The target was a bacterial lipoyl-binding domain-containing protein.

Target sequence: MPNTVIKMPQLGESVAEGTIGRWLKKPGDRVERDEPLVEIQTDKVNAEVPSPVAGILQQILLPEGTTASVKTDMAIIGDESPDAASPPSASDAPGAQGPEGTTSQRTPLRRRR

Starting antibody Fv: VH: QVQLQQSGAELVKPGASVKLSCKASGYSFTLSNFYWVKQRPGQGLEWIGEINPLNDKTNFNEKFKSKATLTVDKSSSTAYMQLSSLTSEDSAVYYCTRIIKGFYWGQGTLVTVSA VL: DIQMTQSPASLSVSVGETVTITCRASENIYRMVAWYQQKQGKSPQLLVYAANRLADGVPSRFSGSGSGTQYSLKINSLQSEDFGSYYCQHYWRSPWTFGGGTKLEIK

All structures and changes in binding were computed from predicted interfaces, not measured.

## Mutant 1: H:K101N and L:N52R

H:K101, in CDR-H3, only grazed T67, and L:N52, in CDR-L2, had no stable contact (H: and L: mark the sequentially numbered heavy and light chains; target residues are unprefixed). Owing to H:K101N and L:N52R, the complex was predicted to strengthen, and this mutant became the parent sequence.

H:N101 formed a backbone hydrogen bond with T67, packed against A68 and S69, and hydrogen-bonded to S69. In the shifted pose, H:I99 also paired with the T67 backbone. Because L:R52 found no partner, pairing along this target strand was the likelier cause, although the mutations were not separated.

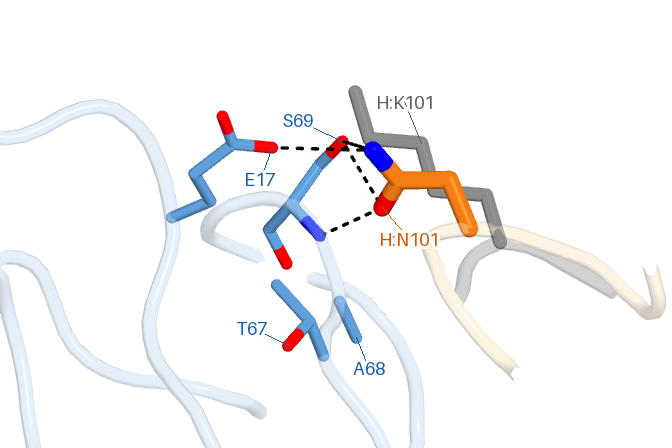
H:K101N near T67, A68 and S69, with the old side chain gray, the new one orange and target residues blue. Dashes in these pictures mark polar contacts in a single prediction; some don't hold up in repeat predictions, and the text doesn't count them.

## Mutant 2: H:L31I and H:I99M

The backbone of H:L31 bonded to T19 and T67, while H:I99 lay against T66. Benchmarked against the parent sequence, the H:L31I/H:I99M mutant ranked about equally for predicted binding and was not kept. H:I31 retained the T19 bond, and H:M99 kept its T67 pairing while reaching P63, suggesting that both sites tolerated similar hydrophobic residues.

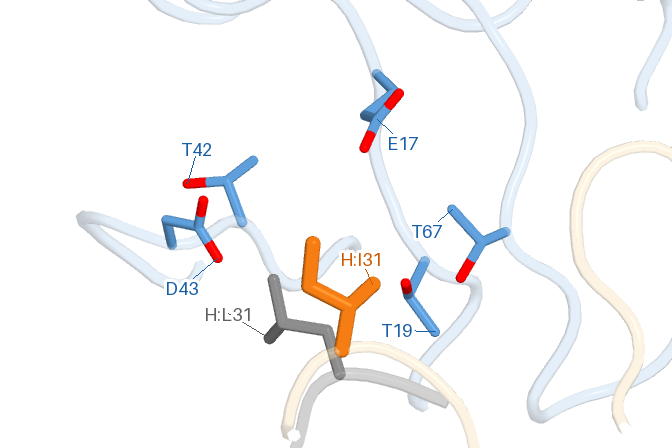
H:L31I near T19, D43 and T67.

## Mutant 3: H:N33E and H:N101K

H:N33, in CDR-H1, brushed G65, and H:N101 held T67 through S69. Modeling suggested that, upon H:N33E and H:N101K, the binder lost much of its affinity. No reliable pose emerged, but losing the asparagine's hydrogen bonds plausibly contributed.

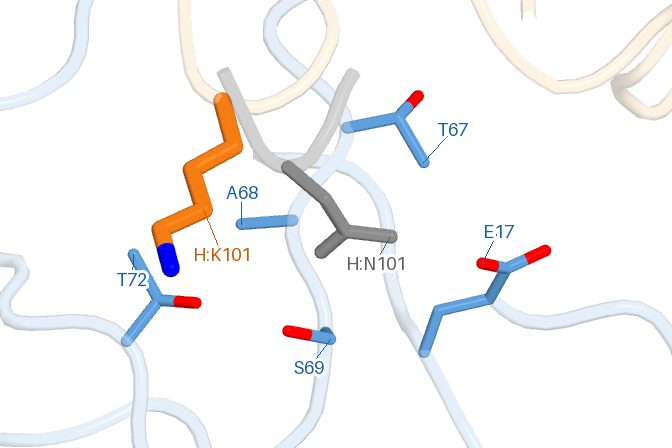
H:N101K near E17, T67 and S69.

## Mutant 4: H:S32F and L:R31I

H:S32 bonded to the G65 backbone, while L:R31, in CDR-L1, touched Q59 and formed a salt bridge with D83. The H:S32F/L:R31I mutant was dropped, as it was predicted to bind far worse. Its placement was uncertain, though neither hydrophobic side chain could have reproduced those polar interactions.

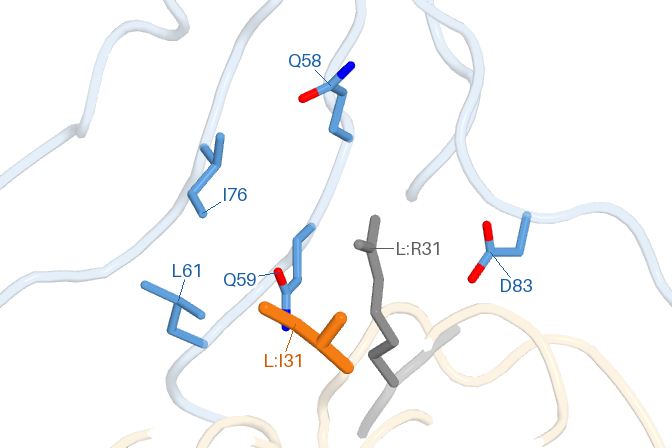
L:R31I overlaid on the parent pose near Q59 and D83.

## Mutant 5: H:S32H and L:M32Q

The serine bonded to G65 was changed again, together with L:M32, which rested on I60. Owing to H:S32H and L:M32Q, the modeled complex weakened greatly. Without a dependable pose, crowding near G65 and added polarity beside I60 both remained possible causes.

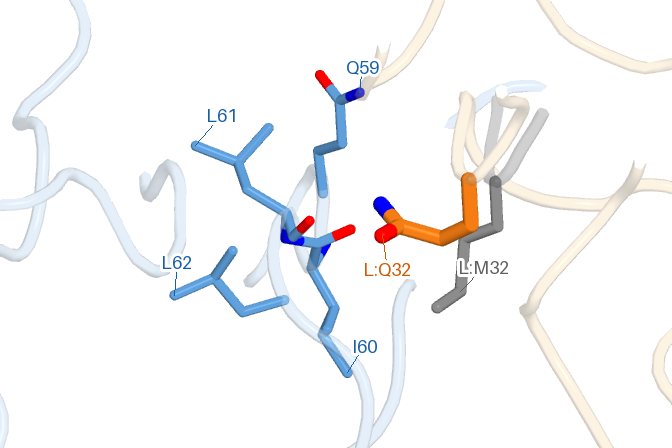
L:M32Q overlaid on the parent pose near I60 and L61.

## Mutant 6: L:R31G

L:R31G removed the side chain that engaged Q59 and D83. Compared with the parent sequence, this mutant ranked about the same for predicted binding and was not adopted. Glycine scarcely reached Q59, but L:W96 met P63 as the pose shifted. The salt bridge therefore seemed dispensable in this background.

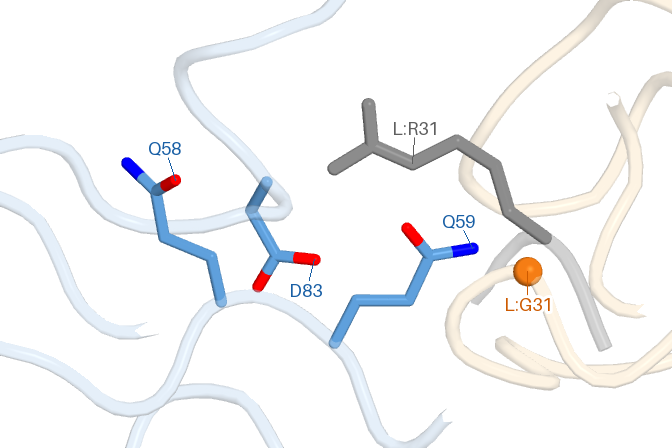
L:R31G near Q58, Q59 and D83.

## Mutant 7: H:L54Y and L:Y30H

H:L54, in CDR-H2, had no consistent partner, whereas L:Y30 lay against P27. Modeling indicated that H:L54Y with L:Y30H sharply reduced affinity. The new contacts could not be assigned; a smaller, more polar ring may have suited the proline less well.

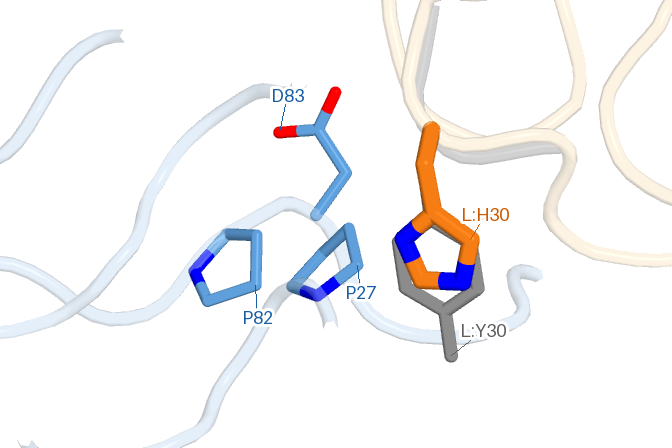
L:Y30H overlaid on the parent pose near P27 and P82.

## Mutant 8: L:M32Y

L:M32Y alone replaced the methionine packed against I60. The mutant was discarded, with far poorer predicted binding. Although its pose was unresolved, this result and the earlier glutamine mutant were consistent with a site preferring a flexible, nonpolar side chain.

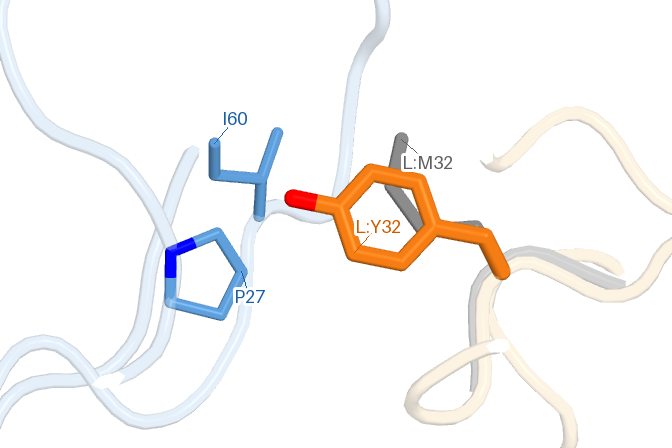
L:M32Y overlaid on the parent pose near P27 and I60.

## Mutant 9: H:I99V and L:Y49G

H:I99 contacted T66 and the T67 backbone, while the framework residue L:Y49 skimmed L61. With H:I99V and L:Y49G, the complex was predicted to weaken. No trustworthy pose was obtained, but both mutations removed bulk that may have supported the interface or its loops.

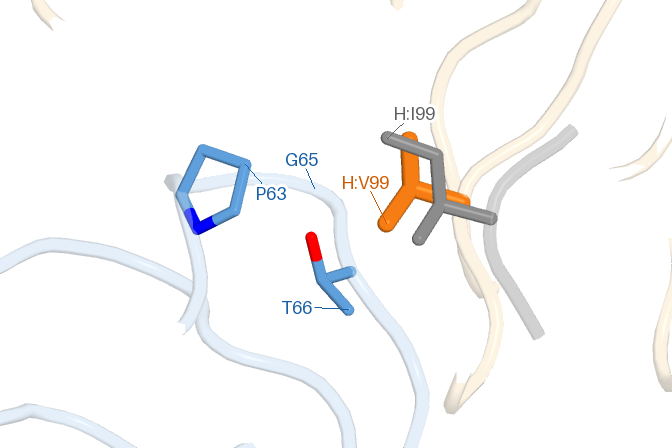
H:I99V overlaid on the parent pose near P63 and T66.

## Mutant 10: H:Y35H and H:N101Y

H:Y35 lightly touched E64 and G65, and H:N101 bonded to T67 and S69. Against the parent sequence, the H:Y35H/H:N101Y mutant ranked lower for predicted binding. In a different pose, H:H35 had no lasting contact, and H:Y101 retained only S69. Lost backbone pairing with T67 was one likely cost.

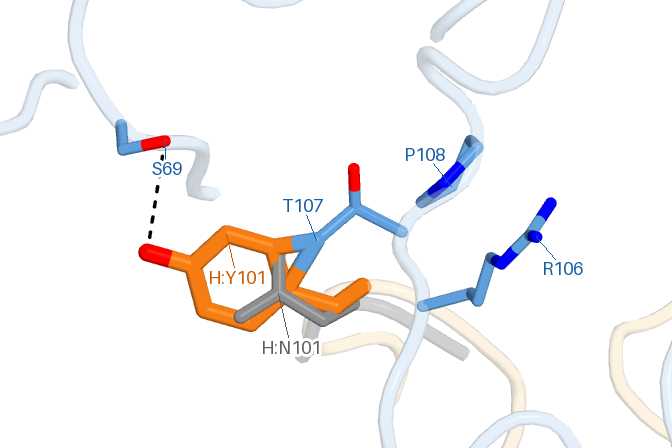
H:N101Y near S69 and P108, with the parent overlaid on the new pose.

## Mutant 11: H:N33D and L:R31L

H:N33 barely reached G65, while L:R31 engaged Q59 and D83. Modeling suggested that the binder lost affinity upon H:N33D and L:R31L. The pose was uncertain. Since glycine had been tolerated in place of L:R31, either the new acid or an ill-fitting leucine seemed likelier to blame than the missing salt bridge.

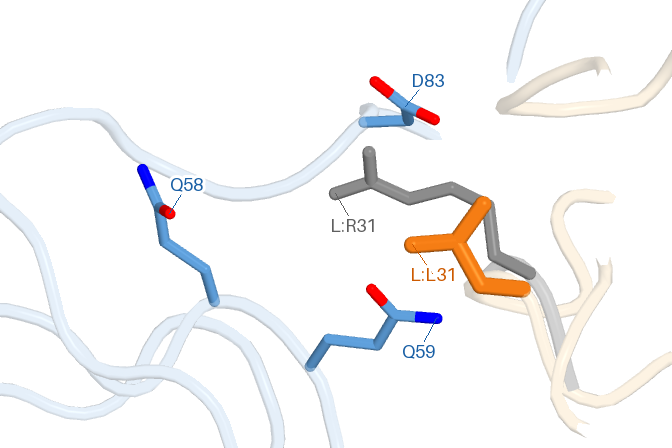
L:R31L overlaid on the parent pose near Q59 and D83.

## Mutant 12: H:N33K and L:V33L

H:N33 had only its marginal contact with G65, and L:V33 had no regular target partner. The H:N33K/L:V33L mutant was predicted to bind far better and was kept as the parent sequence.

H:K33 packed against G65 and paired with its backbone. H:F29 gained T42 and D43, and H:I99 gained P63, although H:L31 and H:S32 lost hydrogen bonds. The new bond involved main-chain atoms, so the benefit may have come from reseating CDR-H1. L:L33 still made no steady contact but could have contributed indirectly.

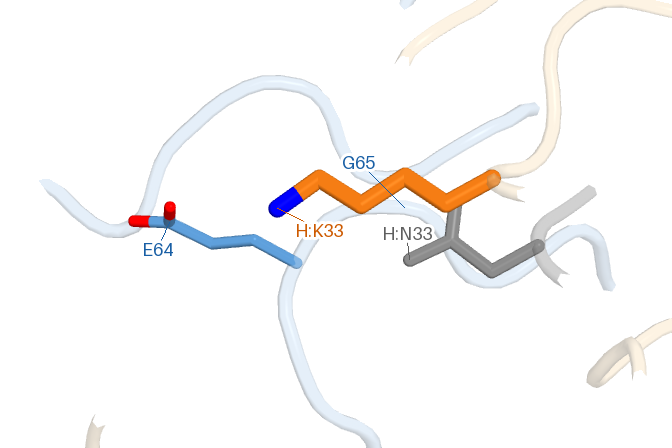
H:N33K near E64 and G65.

## Mutant 13: L:Y30F and L:R31G

In the new parent sequence, L:Y30 touched P27 and P82, and L:R31 touched Q59. Owing to L:Y30F and L:R31G, the predicted complex weakened greatly. The binder sat differently, with L:F30 keeping only P27 and L:G31 hardly reaching Q59. The tyrosine hydroxyl may have mattered, or the arginine may have become more important in this background.

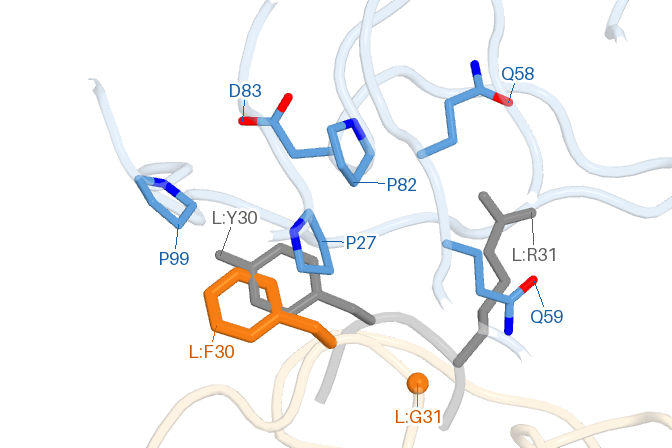
L:Y30F and L:R31G near P27, Q59 and P82.

## Mutant 14: L:R53F

L:R53, in CDR-L2, packed against L61 and formed a salt bridge with D73. Relative to the parent sequence, L:R53F ranked far lower for predicted binding. Phenylalanine preserved the L61 contact but lost D73, and the shifted pose broke the pairing of H:K33 with G65. The charge pair thus appeared to help position the whole Fv.

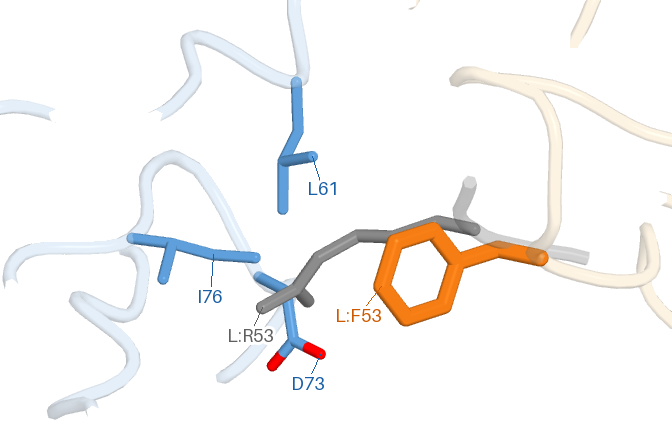
L:R53F near L61, D73 and I76.

## Mutant 15: H:N101K and L:R31G

H:N101 bonded to T67 and S69, while L:R31 rested against Q59. Modeling suggested a large loss of affinity upon H:N101K and L:R31G. In a different pose, H:K101 touched T67 and formed a salt bridge with E17, while L:G31 disengaged. The new charge pair apparently could not replace the lost hydrogen bonds and packing.

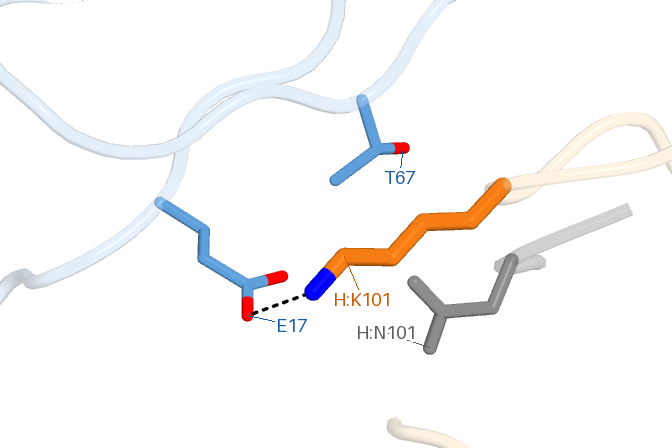
H:N101K near E17 and T67, with the parent overlaid on the new pose.

## Mutant 16: L:R31M

L:R31M changed only the arginine beside Q59. The mutant was rejected for weaker predicted binding. Methionine still contacted Q59, so local packing did not explain the result. The cost may have arisen elsewhere, as H:F29 left T42 and D43 and H:I99 left P63.

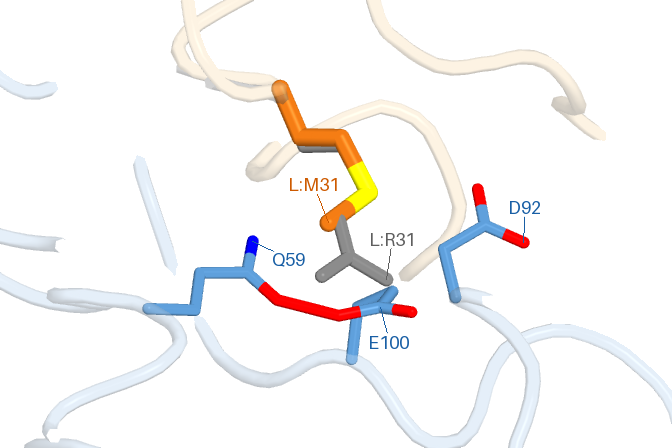
L:R31M near Q59, D92 and E100, with the parent overlaid on the new pose.

## Mutant 17: H:F29L

H:F29 lay against E17, T42 and D43. After H:F29L, the modeled complex remained about as strong, and the parent sequence was retained. Leucine made no persistent contact, but H:S28 bonded to E17 and H:L31 reached T42, suggesting that neighbors compensated.

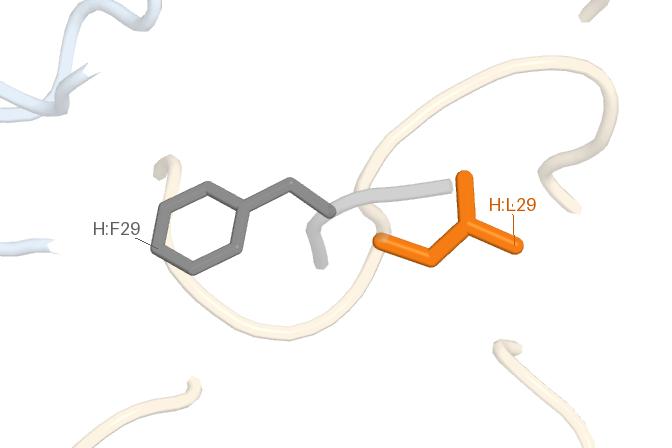
H:F29L, with the parent overlaid on the new pose and no target residue close enough to draw.

## Mutant 18: L:Y91V

L:Y91, in CDR-L3, packed against P63. Benchmarked against the parent sequence, L:Y91V ranked higher for predicted binding and was carried forward. Valine kept the P63 contact, which H:I99 lost, while H:L31 gained Q41 and the framework residue L:S67 gained D83. The smaller side chain probably let the Fv settle into a more favorable position.

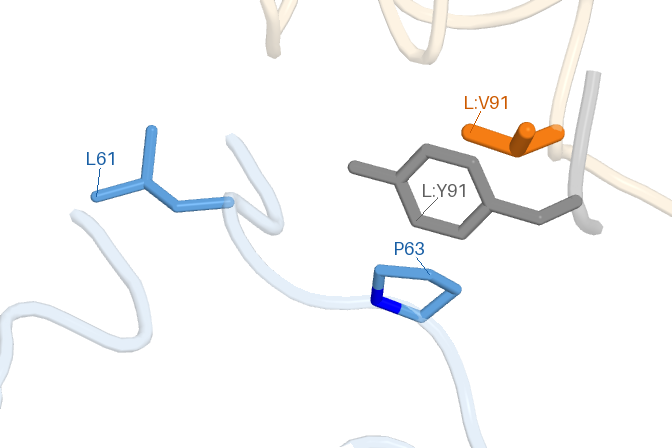
L:Y91V near L61 and P63.

## The resulting design and the target's preferences

Mutant 18 was the best design overall, combining H:N33K, H:K101N, L:V33L, L:N52R and L:Y91V. Its interface was modeled with confidence, and its predicted binding was far better than that of the starting Fv.

Final sequence: VH: QVQLQQSGAELVKPGASVKLSCKASGYSFTLSKFYWVKQRPGQGLEWIGEINPLNDKTNFNEKFKSKATLTVDKSSSTAYMQLSSLTSEDSAVYYCTRIINGFYWGQGTLVTVSA VL: DIQMTQSPASLSVSVGETVTITCRASENIYRMLAWYQQKQGKSPQLLVYAARRLADGVPSRFSGSGSGTQYSLKINSLQSEDFGSYYCQHVWRSPWTFGGGTKLEIK

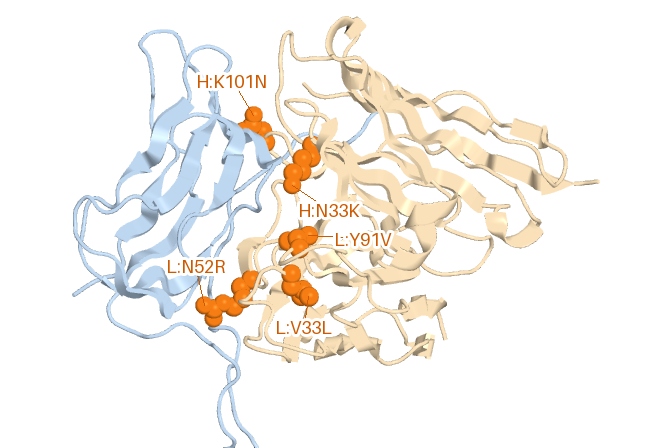
The final complex, with the target pale blue, the binder pale orange and side chains differing from the start as orange spheres.

The predictions favored a heavy chain that hydrogen-bonded along the target strand from G65 to S69. This involved H:K33 at G65, a hydrophobic isoleucine or methionine at H:99 beside T66 and T67, and the compact, polar H:N101 at T67 and S69. On the light chain, they favored L:Y30 against P27, the flexible, nonpolar L:M32 against I60, the small, hydrophobic L:V91 against P63, and the positive L:R53 opposite D73. Once H:K33 and L:L33 were present, arginine was also preferred at L:31.

Single mutations argued against tyrosine at L:32, phenylalanine at L:53 and methionine at L:31. Less certainly, because they were tested only alongside other mutations, the predictions disfavored rings at H:32, acids at H:33, and lysine or tyrosine at H:101. Overall, they favored preserving the strand pairing and the D73 salt bridge, with closely fitted nonpolar packing around I60 and P63.